A nanobody against a bacteriocin immunity protein, trial by trial

The target was a bacteriocin immunity protein from Eubacteriales, and the binder was a nanobody of 117 residues, each chain numbered straight through from its first residue.

Target sequence: MNNSTWKSDPRLHAMDASKIALLASFADELASTPENERMRAFLNLNQKLQKESISFSADEKELLFDVLCESLSPPERQKAEMIRRLAGRLR

Starting nanobody: EVQLVESGGGLVQPGGSLRLSCVGSGRISSDVLWGWYRQAPGQEPEFLARILWDGSTYYADSVKGRFTISRDLAKSTVYLQMDYLKPEDTAVYYCNAVDLDRARAAWGQGTQVTVSS

Backbone model:
Amino acid sequence: MNNSTWKSDPRLHAMDASKIALLASFADELASTPENERMRAFLNLNQKLQKESISFSADEKELLFDVLCESLSPPERQKAEMIRRLAGRLR
Amino acid sequence: EVQLVESGGGLVQPGGSLRLSCVGSGRISSDVLWGWYRQAPGQEPEFLARILWDGSTYYADSVKGRFTISRDLAKSTVYLQMDYLKPEDTAVYYCNAVDLDRARAAWGQGTQVTVSS
């Protein structure tokens, strides 16, 4: 998937406008980040999401993760998915 | 920076139709998601319809089959065609635009729709 694909993702249909705007800002930040720094930026954004007062549903978090991963290379996507799975186990 | 103005509200009899318009002004990118919401007094805002980037449309169950969202990209305008109106459709109707390039949402001031015999 690419940036234009997520803008038509059905999971956006009833999502709160402020959450969509935040998703767009995270996607733009990653897309404008140099390729060799994107994984670090991804991890920082994930940390910010955990600290945000805005509550995202599980489906919304899944969409956010998928969209942010579209800016990562395939090896980086695999790393991000592994980190997500490990973080879920360590909770 | 983006300003939205709704129009087309008013008083209509049950079973009637109205067409709402929402015109955007200011610097609006080509990557905008448009939506319509409504709020009756003392109620939470209710999502009605959204048109996604590829033009696909989605509706709340309460209005599906009666309301139609459309857009005119050249005019920076979104529409809500409302048919078979019922008294329970009485509310202030708001348009919303999410500018995906600027990562910002904008809301209009609202337009009153009253359905009464």

Every structure and every outcome here came from computation; nobody measured binding in a laboratory.

The first trial put tryptophan in place of Asp101, in the binder's third loop, CDR3. Predicted affinity was lower, so the starting nanobody remained the working design. The model could not settle on a trustworthy placement for the nanobody, either with the aspartate or with the tryptophan. The edit exchanged a small, negatively charged side chain for a large aromatic one, but there were no reliable contacts to say why that mattered.

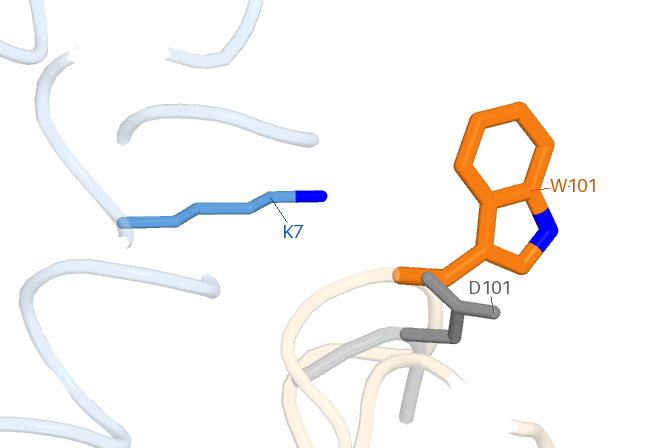
Tryptophan in place of the binder's Asp101, with the old side chain in gray, the new one in orange and the target's Lys7 in blue. The close-ups each come from a single predicted structure, whose polar contacts are dashed; the text follows the consensus of the predictions, so the two can differ.

The second trial moved to CDR2, with glycine in place of Leu52. Predicted affinity was about the same, and the working design stayed as it was. Leu52 had no dependable contacts to lose, and Gly52 only grazed the target's His13. Glycine has no side chain to offer, so a faint touch was all one could expect. With so little contact on either side of the edit, the trial said little about what the position needs.

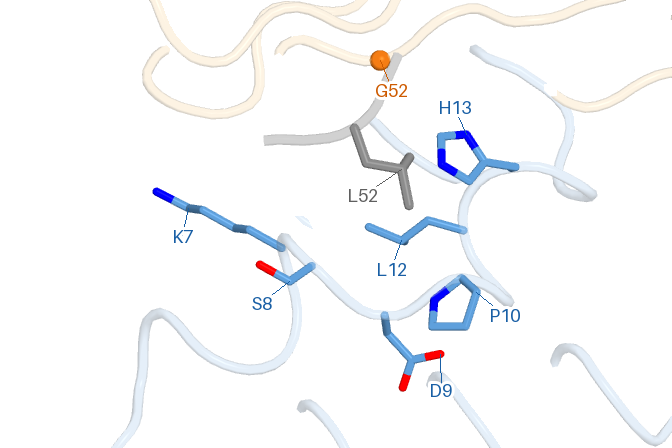
Glycine in place of the binder's Leu52, with the target's Lys7, Ser8, Asp9, Pro10, Leu12 and His13.

Trial three paired two edits in CDR2: arginine in place of Leu52 and asparagine in place of Asp54. Predicted affinity was lower, and the pair was dropped. One edit brought in a positive charge and the other removed a negative one, so the loop became more positive overall. Neither version had a placement firm enough to link that shift to the result, and the two edits could not be told apart.

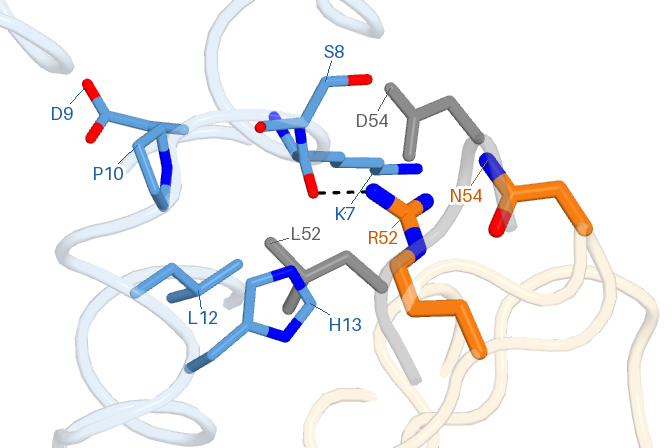
Arginine in place of the binder's Leu52 and asparagine in place of Asp54, with the target's Lys7, Ser8, Asp9, Pro10, Leu12 and His13.

Trial four returned to CDR3, with isoleucine in place of Leu100 and phenylalanine in place of Ala103. Predicted affinity came out lower again, and the working design was unchanged. The first edit only reshaped a greasy side chain; the second made a very small one much larger. That difference in size is worth remembering, but the uncertain placement left the cause open.

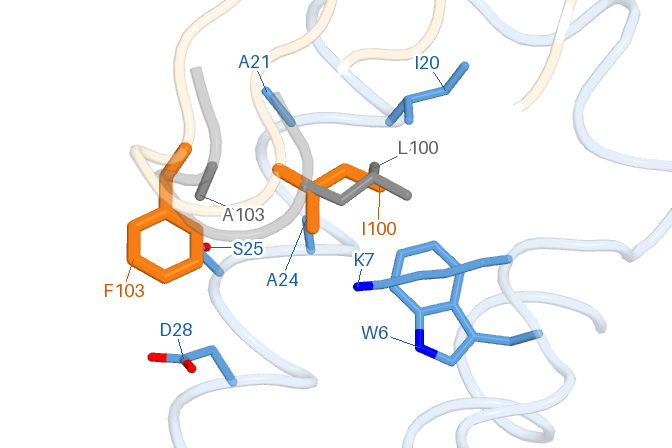
Isoleucine in place of the binder's Leu100 and phenylalanine in place of Ala103, with the target's Trp6, Lys7, Ile20, Ala21, Ala24, Ser25 and Asp28.

Trial five made two edits in CDR2, proline in place of Arg50 and tyrosine in place of Asp54. The pair had lower predicted affinity than the working design and was not kept. Both edits removed a charge, one positive and one negative. Without a reliable pose before or after, no lost contact could be named.

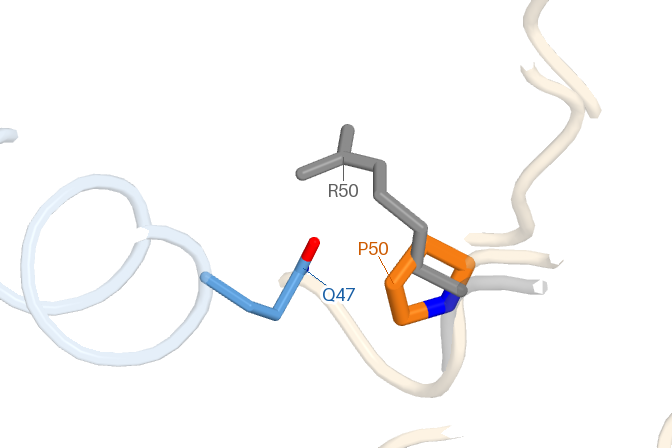
Proline in place of the binder's Arg50, with the old binder laid onto the new pose and the target's Gln47 shown.

Trial six reached into two loops, with arginine in place of Leu33 in CDR1 and aspartate in place of Leu100 in CDR3. This, too, gave lower predicted affinity, and the starting nanobody still stood. Two greasy side chains had become charged ones, which would suit a greasy surface poorly. Whether either residue faced such a surface could not be read from these unsettled poses.

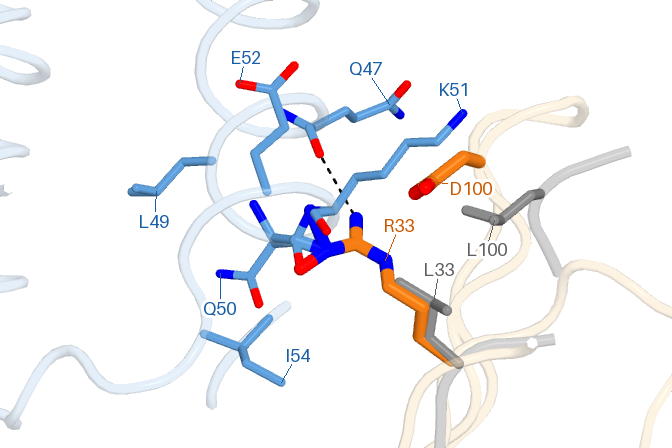
Arginine in place of the binder's Leu33 and aspartate in place of Leu100, with the old binder laid onto the new pose and the target's Gln47, Leu49, Gln50, Lys51, Glu52 and Ile54.

Trial seven went back to Asp101 in CDR3, this time with phenylalanine in its place. Predicted affinity was lower, as it had been with tryptophan. Both replacements were aromatic and uncharged, so losing the negative charge may have been the common problem. That was only a guess at this point, since no steady contact was seen for any of the three residues.

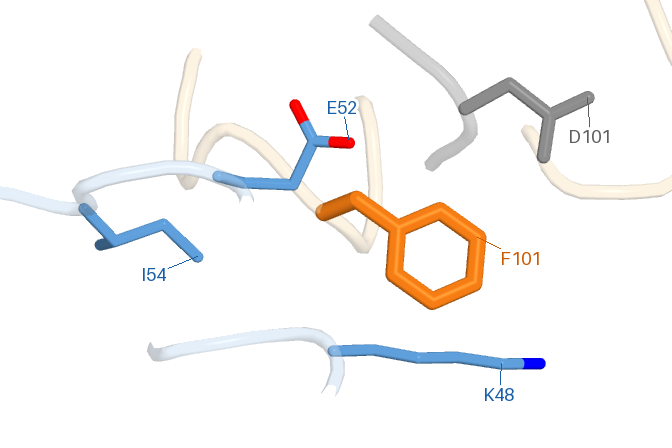
Phenylalanine in place of the binder's Asp101, with the old binder laid onto the new pose and the target's Lys48, Glu52 and Ile54.

Trial eight made two edits in CDR2: valine in place of Trp53 and serine in place of Tyr58. Predicted affinity was higher, and this nanobody became the working design. Val53 made only slight contact with the target's Lys7, whereas Ser58 formed a hydrogen bond to the target's His13 and rested against it. Two bulky aromatics had given way to smaller side chains, which perhaps let the loop sit closer. The edits came together, so neither can claim the gain alone.

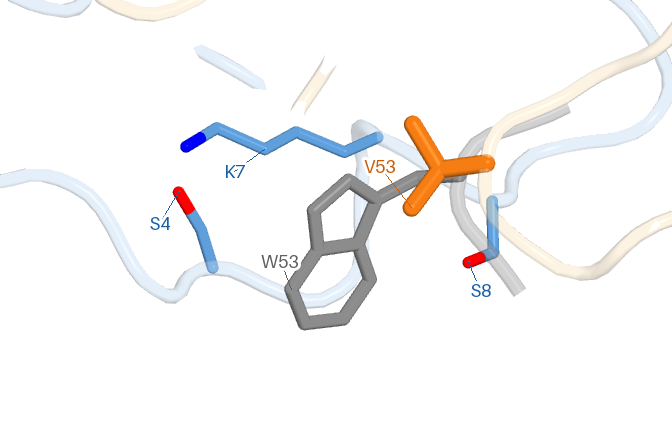
Valine in place of the binder's Trp53, with the target's Ser4, Lys7 and Ser8.

Trial nine, built on that new working design, put arginine in place of Asp31 in CDR1 and phenylalanine in place of Leu100 in CDR3. Predicted affinity was far lower, and the edits were discarded. In the working design, Asp31 held a salt bridge with the target's Lys7, and Leu100 lay against the target's Trp6 and Lys7. Afterwards the model had no dependable placement at all. Arginine would set one positive charge against another at Lys7, a likely part of the trouble, though the phenylalanine was not tested separately.

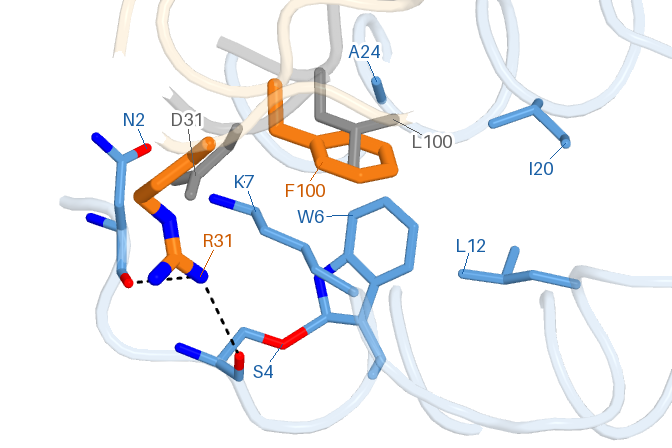
Arginine in place of the binder's Asp31 and phenylalanine in place of Leu100, with the target's Asn2, Ser4, Trp6, Lys7, Leu12, Ile20 and Ala24.

Trial ten placed serine for Asp54 in CDR2 and arginine for Leu100 in CDR3. Predicted affinity fell a long way, and the working design held. Asp54 had been touching the target's Ser8, while Leu100 had covered Trp6 and Lys7; neither contact survived in a pose one could trust. A charged side chain probably suits the greasy face of Trp6 less well than leucine does, but the serine edit may have contributed.

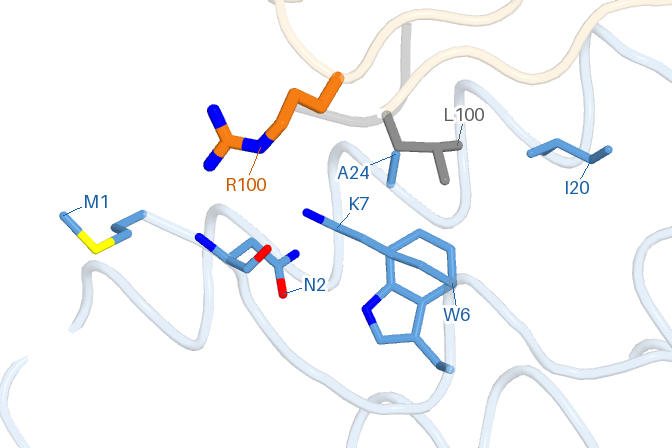
Arginine in place of the binder's Leu100, with the variant laid onto the earlier design's pose and the target's Met1, Asn2, Trp6, Lys7, Ile20 and Ala24.

Trial eleven kept the same serine in place of Asp54 but put tryptophan in place of Leu100. Again predicted affinity was far lower, and nothing was carried forward. The same contacts, to Ser8 on one side and to Trp6 and Lys7 on the other, were no longer reliably placed. Tryptophan is greasy, as leucine is, but much larger, so it may simply have been too big for the space. The shared serine edit keeps that from being certain.

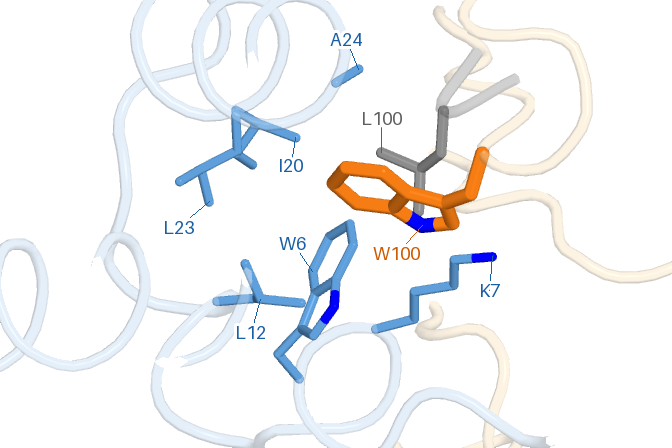
Tryptophan in place of the binder's Leu100, with the target's Trp6, Lys7, Leu12, Ile20, Leu23 and Ala24.

Trial twelve was a single edit in CDR3, valine in place of Ala103. Predicted affinity was far lower, a large effect for a modest change. Ala103 had been nestled against the target's Ala24 and Ser25, and with valine the confident pose was gone. The likeliest reading is tight quarters, where even a slightly larger side chain is unwelcome.

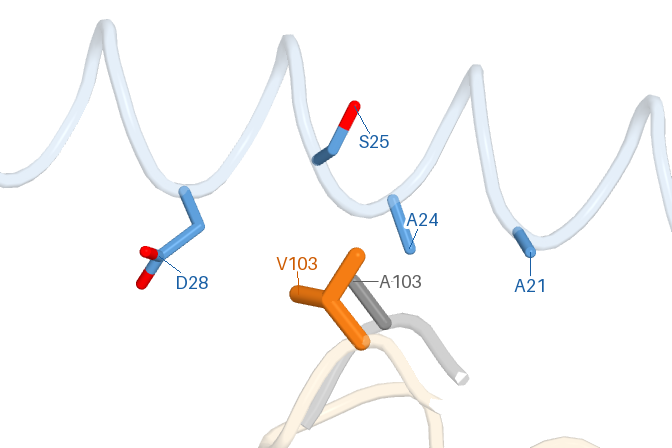
Valine in place of the binder's Ala103, with the target's Ala21, Ala24, Ser25 and Asp28.

Trial thirteen tried tyrosine at the same place, again for Ala103. Predicted affinity was lower, though the drop was smaller than with valine. Here the pose survived: Tyr103 still met Ala24 and Ser25, and it added contact and a hydrogen bond with the target's Asp28. On contacts alone this looked like an improvement, yet the prediction went the other way. The cost of fitting a big ring where alanine had sat may have outweighed the new bond.

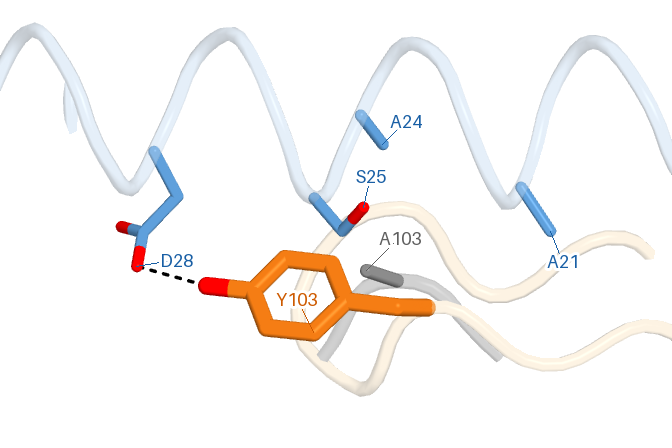
Tyrosine in place of the binder's Ala103, with the target's Ala21, Ala24, Ser25 and Asp28.

Trial fourteen paired phenylalanine in place of Leu52 with glycine in place of Ser56, both in CDR2. Predicted affinity was far lower, and the working design stayed. Leu52 had been lying against the target's Leu12 and His13, and Ser56 had been hydrogen-bonded to His13. Glycine has no side chain with which to make that bond, which may explain some of the loss. The larger ring at position 52 may account for some too, and this trial could not divide the blame.

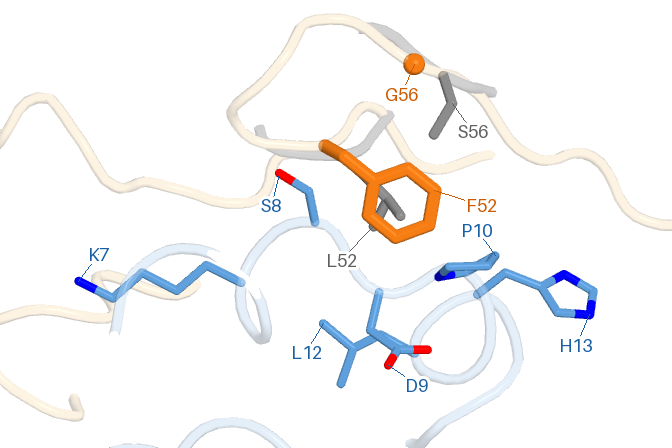
Phenylalanine in place of the binder's Leu52 and glycine in place of Ser56, with the target's Lys7, Ser8, Asp9, Pro10, Leu12 and His13.

Trial fifteen put leucine in place of Ala105, near the end of CDR3. Predicted affinity was higher, and the edit joined the working design. Ala105 had made no lasting contact with the target, but Leu105 reached the target's Ala17 and Ser18. A longer greasy side chain probably covered surface that alanine was too short to meet.

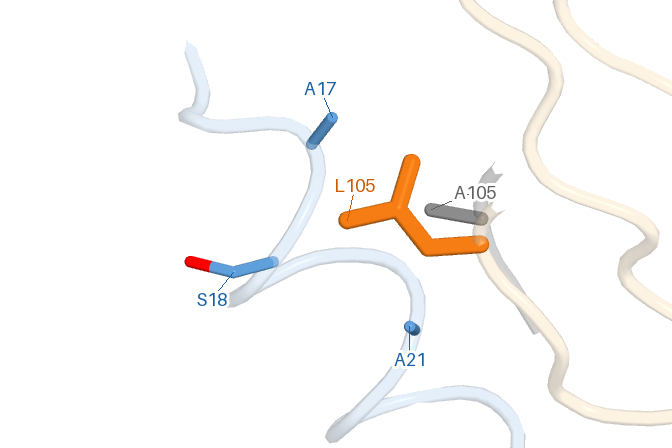
Leucine in place of the binder's Ala105, with the target's Ala17, Ser18 and Ala21.

Trial sixteen took Ser56 in CDR2 by itself and put arginine in its place. Predicted affinity was far lower, so the serine stayed. Its hydrogen bond to the target's His13 was lost, and the arginine side chain bonded instead to the backbone of the target's Ser8. One hydrogen bond had replaced another, so the count alone does not explain the fall; arginine's bulk and charge may have suited this spot badly.

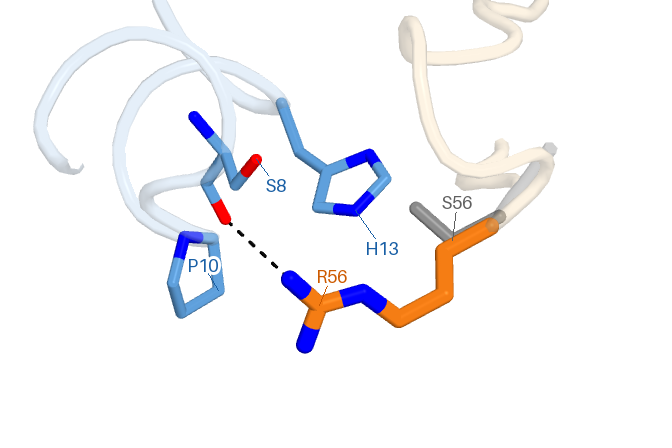
Arginine in place of the binder's Ser56, with the target's Ser8, Pro10 and His13.

Trial seventeen made a quiet edit in CDR1, isoleucine in place of Leu33. Predicted affinity was higher, and isoleucine was carried forward. Leu33 had touched both Leu12 and Ile20 of the target, while Ile33 kept only Ile20. The contacts therefore do not account for the gain. What they do show is that the position stayed greasy and kept a greasy partner.

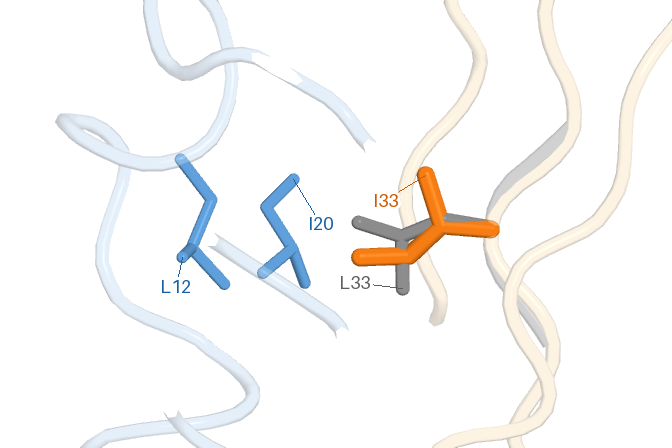
Isoleucine in place of the binder's Leu33, with the target's Leu12 and Ile20.

Trial eighteen returned to position 105 in CDR3, with proline in place of the leucine. Predicted affinity was far lower, and leucine was retained. Leu105 had rested on Ala17 and Ser18, whereas Pro105 met Ala21 instead. Proline is smaller and probably covered the surface less well, though the size of the drop seems more than that one shift would explain.

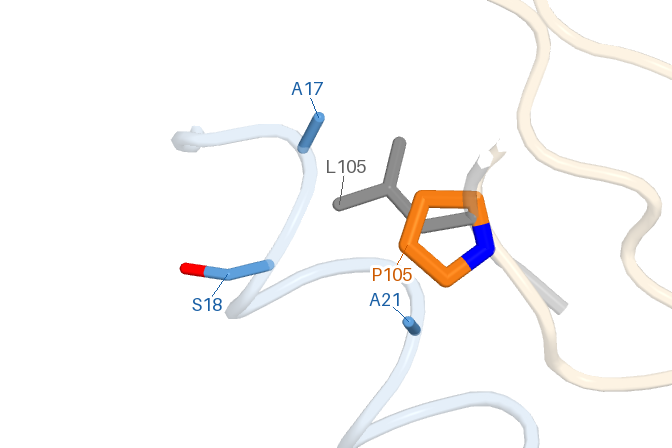
Proline in place of the binder's Leu105, with the target's Ala17, Ser18 and Ala21.

That left the nanobody from trial seventeen as the best overall. It carried four changes from the start: isoleucine at 33, valine at 53, serine at 58 and leucine at 105. Its predicted affinity was far higher than the starting design's, and its predicted pose was a confident one.

Final nanobody: EVQLVESGGGLVQPGGSLRLSCVGSGRISSDVIWGWYRQAPGQEPEFLARILVDGSTSYADSVKGRFTISRDLAKSTVYLQMDYLKPEDTAVYYCNAVDLDRARLAWGQGTQVTVSS

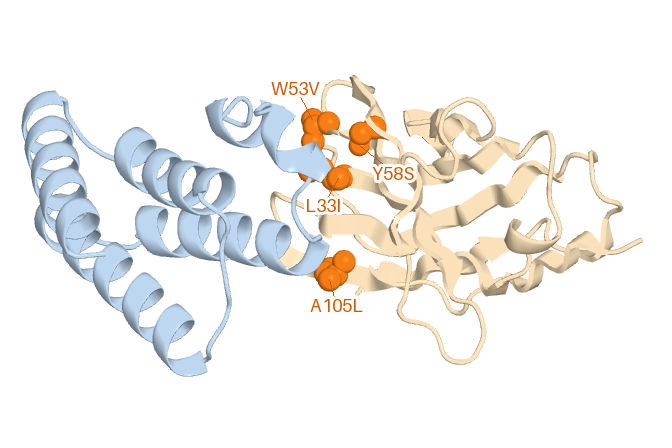
The whole final complex, with the target in pale blue, the binder in pale orange and the side chains that differ from the start as orange spheres.

So what do the predictions say this target wants? First, negative charge near its Lys7. In the final model, the binder's Asp31 and Asp101 both form salt bridges with that lysine. Both aromatic replacements at 101 lowered predicted affinity, and arginine at 31 was part of a pair that did much worse.

Second, greasy side chains of the right size. Leu100 sits against Trp6 and Lys7, Val98 against Ala17, Ile20 and Ala21, Ile33 against Ile20, and Leu105 against Ala17 and Ser18. At 105, leucine was favored over both alanine and proline. At 100, every replacement tried went with a lower prediction, but always beside a second edit, so leucine is the safe choice and not a proven need.

Third, a small residue at 103, beside Ala24 and Ser25. Valine and tyrosine each lowered predicted affinity on their own, and even an added hydrogen bond to Asp28 did not rescue the tyrosine.

Fourth, a compact, polar touch around His13. Ser56 and Ser58 both hydrogen-bond to it, and arginine at 56 was strongly disfavored. The serine at 58 arrived together with valine at 53, so its own share is unknown. Leu52 lies against Leu12 and His13, and Arg50 hydrogen-bonds to the backbone of Leu12, His13 and Met15. Both are worth keeping, although the evidence from edits there is thinner.

The predictions favor keeping those contacts together, and avoiding positive charge facing Lys7, bulk at 103 and a large charged side chain at 56. They also advise caution in counting contacts: the tyrosine at 103 gained some and fared worse, while the isoleucine at 33 lost one and fared better.